# A minibinder for an Activator of Hsp90 ATPase homologue 1/2-like protein

The starting design is a 63-residue helical minibinder that meets its target, an Activator of Hsp90 ATPase homologue 1/2-like C-terminal domain-containing protein, through helix 2, helix 3 and the loop between them. All structures and effects here are computational predictions, not binding measurements.

Target sequence: MSVDAVLDGDQLIASRQLGADPELVWTMFTTPAHLAAFWGGDHATVTPESVVVDLRVGGTFELETRGPDGSTHRLSFRYEAIDPPNRLVLTEPRTGLTTAISLRPSAGGTSVTIHQRRLPPELQTEQARAGLAGILRRLGAVADELTDERRRSR

Starting design: SLEEMVERFTKGLPEAAKERFLFRLEIALTFPDLLPGMSRRDLFERAVEVHEKAEKERREAEQ

Folding the sequences together gives this model.
């Protein structure tokens, strides 16, 4: 259940195993309320009302985050590929930063991999590796909560 | 403040170099979910570091 994350030049690759099935995890990556719960990772929060998901190729994924110093930032990505329930690819258009999210069925759950390429030099740091790992850690916590809630709400 | 640090650093830079630095700073400030635990001062200092390395390499390539 640990997160593996590796920075290698302009690429950052992180992965983890989840007990949730690929369709649930897909829903987490494509639903504004779920994205708001995990995309900020360990150190930032997401303004829930700020999340926009226009889930089509050429559509946008946008959100506002608040960092630990209280500053806010708006992130905007474009969907490049959407292959439910297994794959999303996003780009950040100013930098060309490319994020591929892969959801593979594994051991009765999901193996999640996030692969970032064309990482700007400003982001080629240990802090960025830790940030992506934190996003996957938070994803796992939210997935566990959703699975537990479904089991108890019969 | 961040504005004061930017003003001091960019004072005297050629306009093109100032624009390159400001773009780098904007990138550093846009992705806080990938730069956890960094203050605005830390992000400014990182942007300066990257800028100065890139400007040195650009000058050396012109020789």
């Amino acid at each position: 259940m640990s997160v593996d994350a590796v920075l290698d030049g302009d690429q950052l690759i992180a992965s983890r195993q989840l007990g949730a099935d690929p369709e649930l995890v897909w829903t987490m990556f494509t639903t504004p309320a779920h994205l708001a719960a995990f995309w900020g990772g360990d150190h930032a929060t997401v303004t829930p009302e700020s999340v926009v998901v226009d889930l089509r190729v050429g559509g946008t994924f946008e959100l506002e985050t608040r960092g630990p110093d209280g500053s806010t930032h708006r992130l905007s990505f474009r969907y490049e590929a959407i292959d439910p329930p297994n794959r999303l690819v996003l780009t950040e258009p100013r930098t060309g930063l490319t994020t591929a999210i892969s959801l593979r069925p594994s051991a009765g759950g999901t193996s999640v991999t996030i692969h970032q390429r064309r990482l700007p030099p400003e982001l080629q740091t240990e802090q960025a590796r830790a940030g992506l790992a934190g996003i996957l850690r938070r994803l796992g916590a939210v997935a566990d909560e959703l699975t537990d809630e479904r089991r108890r709400s019969r | 403040s961040l504005e004061e640090m930017v003003e001091r650093f960019t004072k005297g830079l050629p306009e093109a170099a100032k624009e390159r630095f400001l773009f780098r700073l904007e990138i550093a400030l846009t992705f806080p979910d990938l730069l956890p635990g960094m203050s605005r001062r830390d992000l400014f200092e990182r942007a300066v570091e990257v800028h100065e390395k890139a400007e040195k390499e650009r000058r050396e390539a012109e020789q």

On binder helix 2, F31 sits against the target's L75, E92, L97 and L123, while R24 and E26 form salt bridges with target E122 and R94. The binder loop lies along the target helix bearing Q127 and A128, and helix 3 reaches target P121 and T125.

Each candidate carries binder substitutions made on the template, the best design so far.

## 1. L29R and L34K

Binder L29 and L34 make backbone hydrogen bonds to target H73 and A128, respectively, and L34 also rests against A128. The candidate is predicted to bind far worse. It yields no reliable pose, so contacts cannot explain the loss.

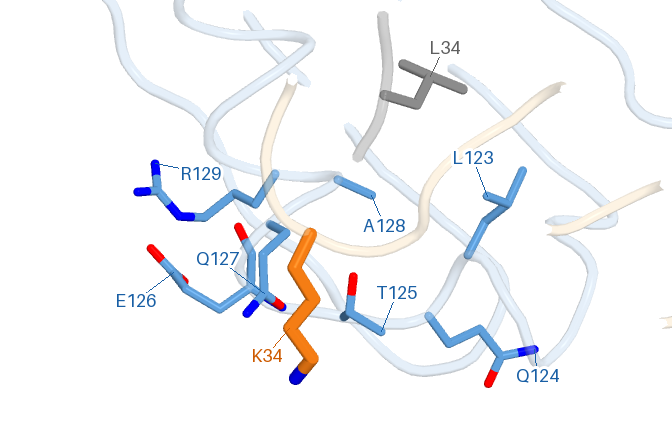
L34K overlaid on the earlier pose near target L123, Q127 and A128, with the old side chain gray, the new one orange and target residues blue. Each close-up shows one of several predicted models, with close polar atoms joined by dashes; the discussion ignores those that don't recur across predictions.

## 2. F31I

Binder F31 occupies the largely hydrophobic patch around target L75, L97 and L123. The calculation disfavors isoleucine. Its placement is uncertain, but a smaller, branched side chain may fill this patch poorly.

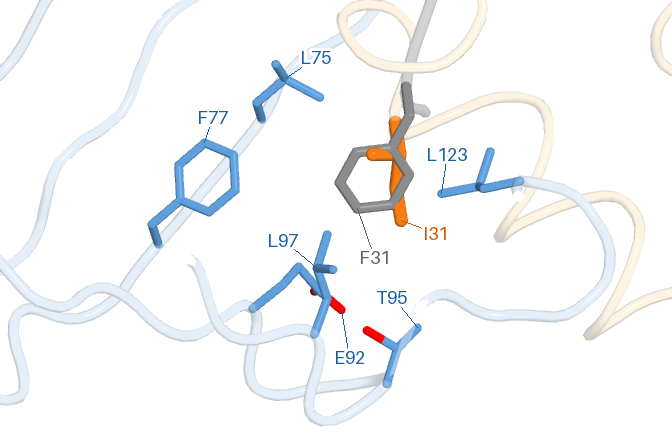
F31I with target L75, F77, L97 and L123.

## 3. A28L and D33N

Binder A28 only grazes target E122, and D33 lies at the fringe of target W39, L75, G131 and I135. The pair ranks far higher and becomes the template.

L28 now rests against E122, while N33 hydrogen-bonds to the target's W39 backbone and contacts G40 and I135. Added packing and removal of a charge from nonpolar surroundings could both help, but their contributions are not separated.

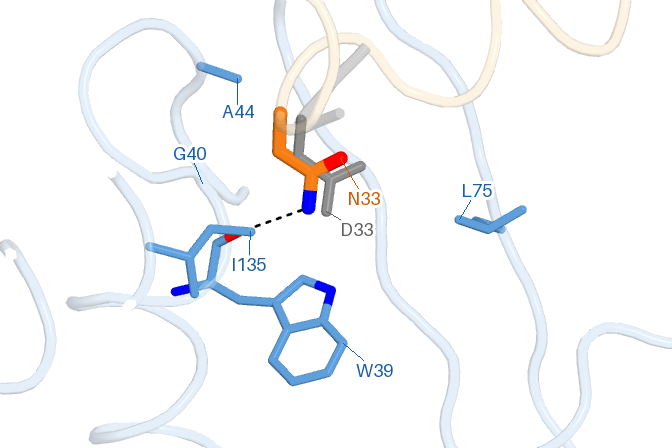
D33N with target W39, G40 and I135.

## 4. F31A and N33A

In the template, binder F31 contacts target L75, L97 and L123, and N33 bonds to the target's W39 backbone. The double substitution is expected to reduce affinity sharply. Of those partners, A31 keeps only L123, and A33 loses the hydrogen bond. Either loss could be responsible.

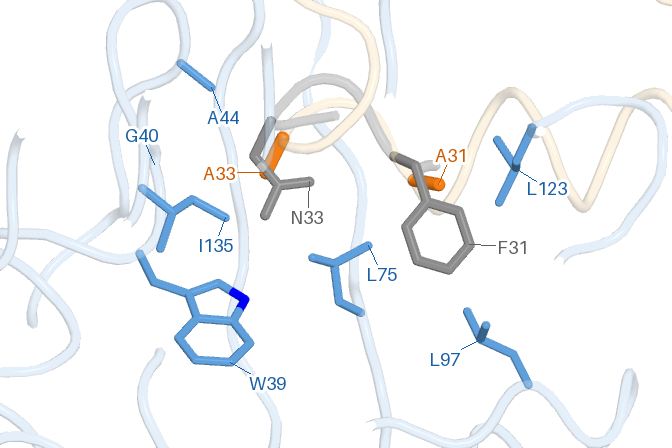
F31A and N33A with target W39, G40, L75, L97 and L123.

## 5. L34K and R40K

Binder L34 touches target L132 and bonds to the A128 backbone, while binder R40 pairs with target D69. This candidate ranks far lower.

K40 preserves the salt bridge, and K34 keeps the backbone bond and adds a hydrogen bond to target Q116. Placing a charge beside target L123 and A128 may be costly, although L34K is not tested alone.

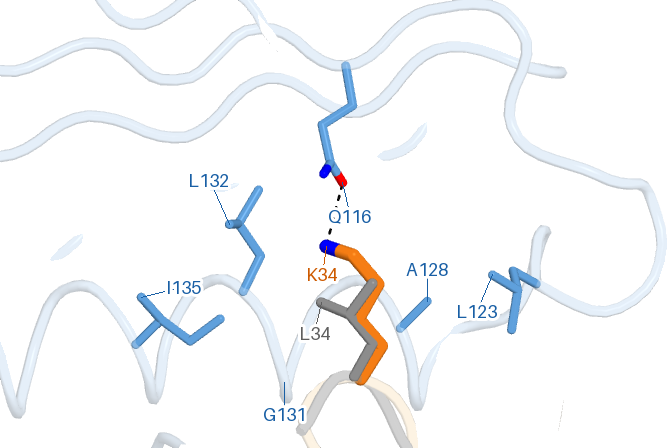
L34K with target Q116, L123, A128 and L132.

## 6. P32K

Binder P32, at the end of helix 2, lies against target A44 and G67. Lysine is strongly favored by the calculation, and this candidate becomes the template.

K32 forms a salt bridge with target D69, hydrogen-bonds to S71 and leans on H73. Binder N33 shifts from the target's W39 backbone to that of T65, and binder F31 gains target F77. Charge pairing probably helps, and removing proline may also let the loop settle differently.

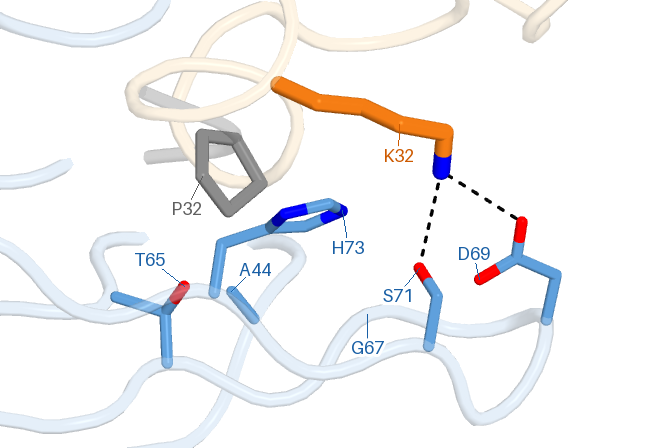
P32K with target D69, S71 and H73.

## 7. R46Y

From helix 3, binder R46 hydrogen-bonds to the backbone of target P121, E122 and Q124. With tyrosine, the design is predicted to bind worse. Y46 contacts target E122 and T125 but retains only the bond to P121, presumably because one hydroxyl cannot replace arginine's spread of donors.

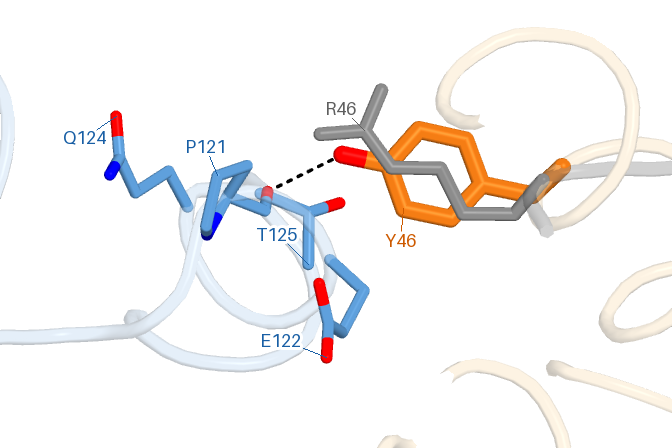
R46Y with target P121, E122, Q124 and T125.

## 8. P36T

Binder P36 nestles against target H43, Q127, A130 and G131. Threonine ranks about level, so the template stays. T36 loses H43 but hydrogen-bonds to the Q127 and G131 backbone, apparently an even trade.

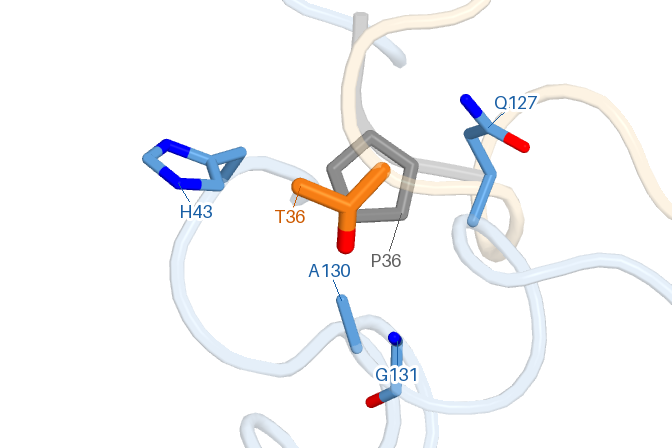
P36T with target H43, Q127, A130 and G131.

## 9. L29I and K32R

Binder L29 contacts target H73 and bonds to it through its backbone, while K32 engages target D69, S71 and H73. Predicted affinity is essentially unchanged, and neither substitution is kept. I29 hardly reaches H73, but R32 maintains the links to D69 and S71, suggesting that either basic residue can serve.

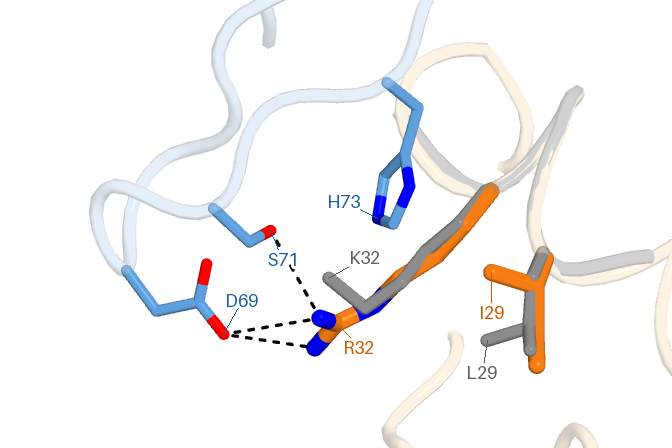
L29I and K32R with target D69, S71 and H73.

## 10. N33Q

Binder N33 now hydrogen-bonds to the backbone of target T65, G67 and S71, and to the T65 side chain. Glutamine is disfavored by the calculation. Q33 still bonds to G67 and S71 but no longer to T65, and binder K32 loses its bond to S71. The longer amide seems to fit this network less well.

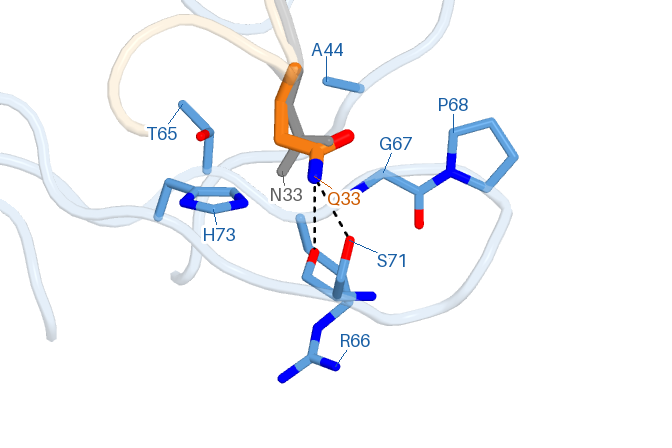
N33Q with target T65, G67, S71 and H73.

## 11. K32R and N33A

Binder K32 and N33 together grip the target segment from T65 to H73. The candidate is expected to have much lower affinity. R32 keeps only the D69 salt bridge, and A33 merely touches T65. Since K32R is tolerated in candidate 9, losing asparagine's hydrogen bonds is the likelier cause.

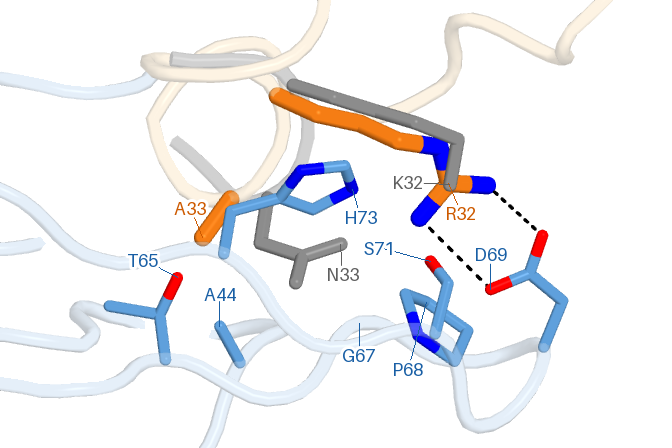
K32R and N33A with target T65, G67, D69 and S71.

## 12. L34N

Binder L34 rests on target G40 and L75 in this template. The calculation shows no clear preference, and leucine stays. N34 exchanges those contacts for a hydrogen bond to the target's W39 backbone, which may compensate.

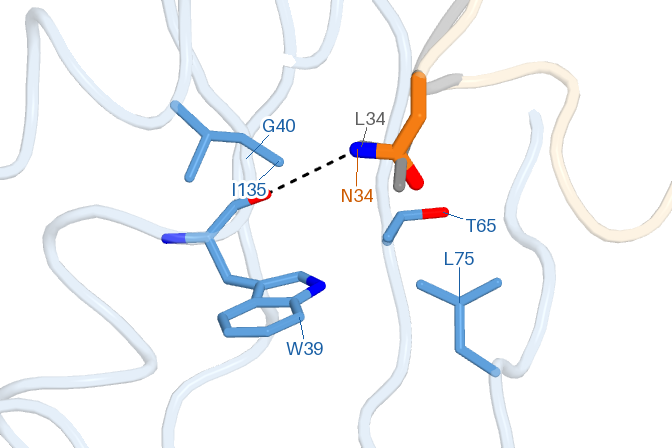
L34N with target W39, G40 and L75.

## 13. F23L and N33D

Binder F23 lies against target R94, and N33 bonds to target T65, G67 and S71. Together the substitutions rank lower.

L23 still contacts R94. D33 bonds to target T65, G67 and H73, but loses S71 and brings a negative charge close to target D69. Repulsion is a plausible cause, though F23L may contribute.

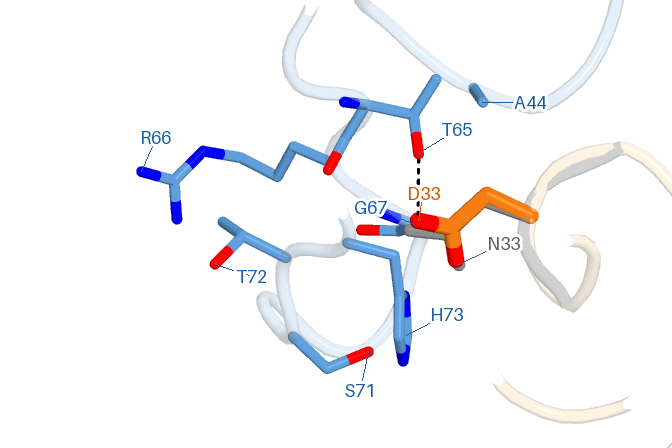
N33D with target T65, G67, S71 and H73.

## 14. R46Y and V50M

Binder R46 bonds to the target backbone around E122, and V50 covers target P121 and E122. The pair is predicted to bind worse. M50 keeps valine's partners, while Y46 only touches target T125. As in candidate 7, the missing arginine bonds probably matter.

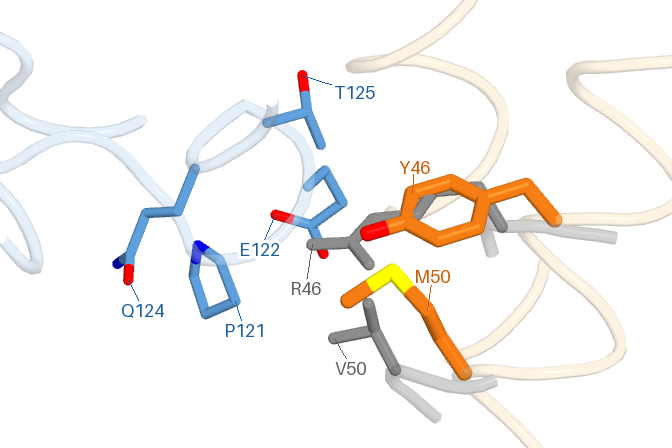
R46Y and V50M with target P121, E122, Q124 and T125.

## 15. I27K and P36L

Binder I27 fits against target R94, T95 and L123, and P36 against target H43 and Q127, A130 and G131. These substitutions are expected to reduce affinity.

K27 gains a salt bridge with target E122 but leaves R94 and L123. L36 loses G131 and bonds to the Q127 backbone. The new polar links may not repay the lost packing, and neither substitution can be singled out.

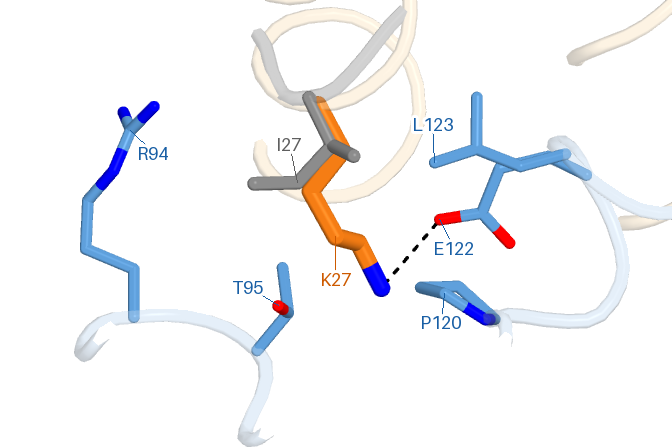
I27K with target R94, T95, E122 and L123.

## 16. L29N

Binder L29 touches target H73 and hydrogen-bonds to it through the backbone. Asparagine leaves the ranking about the same and is not adopted. N29 keeps only the backbone bond, suggesting that leucine's packing adds little.

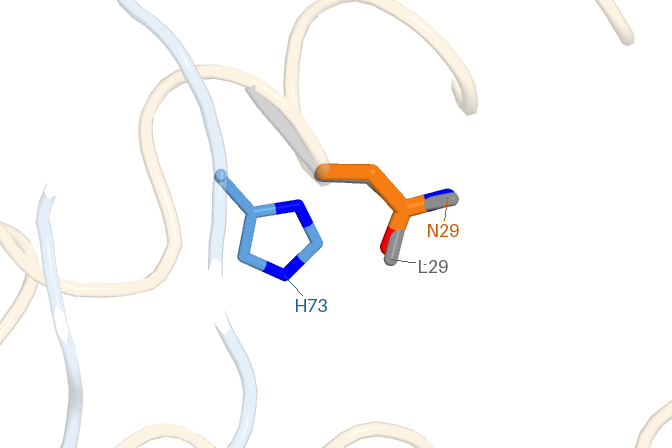
L29N with target H73.

## What the target wants

The best design is candidate 6, carrying A28L, P32K and D33N. It ranks far higher than the start, with a confidently predicted interface.

Final design: SLEEMVERFTKGLPEAAKERFLFRLEILLTFKNLLPGMSRRDLFERAVEVHEKAEKERREAEQ

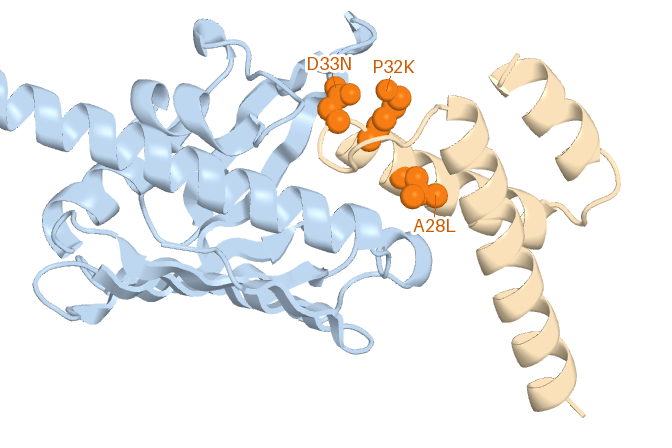
The final complex, with the target pale blue, the binder pale orange and side chains that differ from the start as orange spheres.

The predictions favor an interface centered on binder positions 31 to 33: phenylalanine at 31 for the target's L75, F77, L97 and L123 patch, a basic residue at 32 for target D69, and asparagine at 33 for the target backbone around T65. Arginine at binder position 46 supplies further backbone hydrogen bonds. Isoleucine at 27 and leucine at 28 add packing, though neither is tested alone.

Binder positions 29, 34 and 36 tolerate the tested neutral polar replacements. The calculations argue against a smaller side chain at 31, proline at 32, glutamine at 33 and tyrosine at 46. Paired substitutions also caution against alanine or aspartate at 33 and lysine at 27 or 34.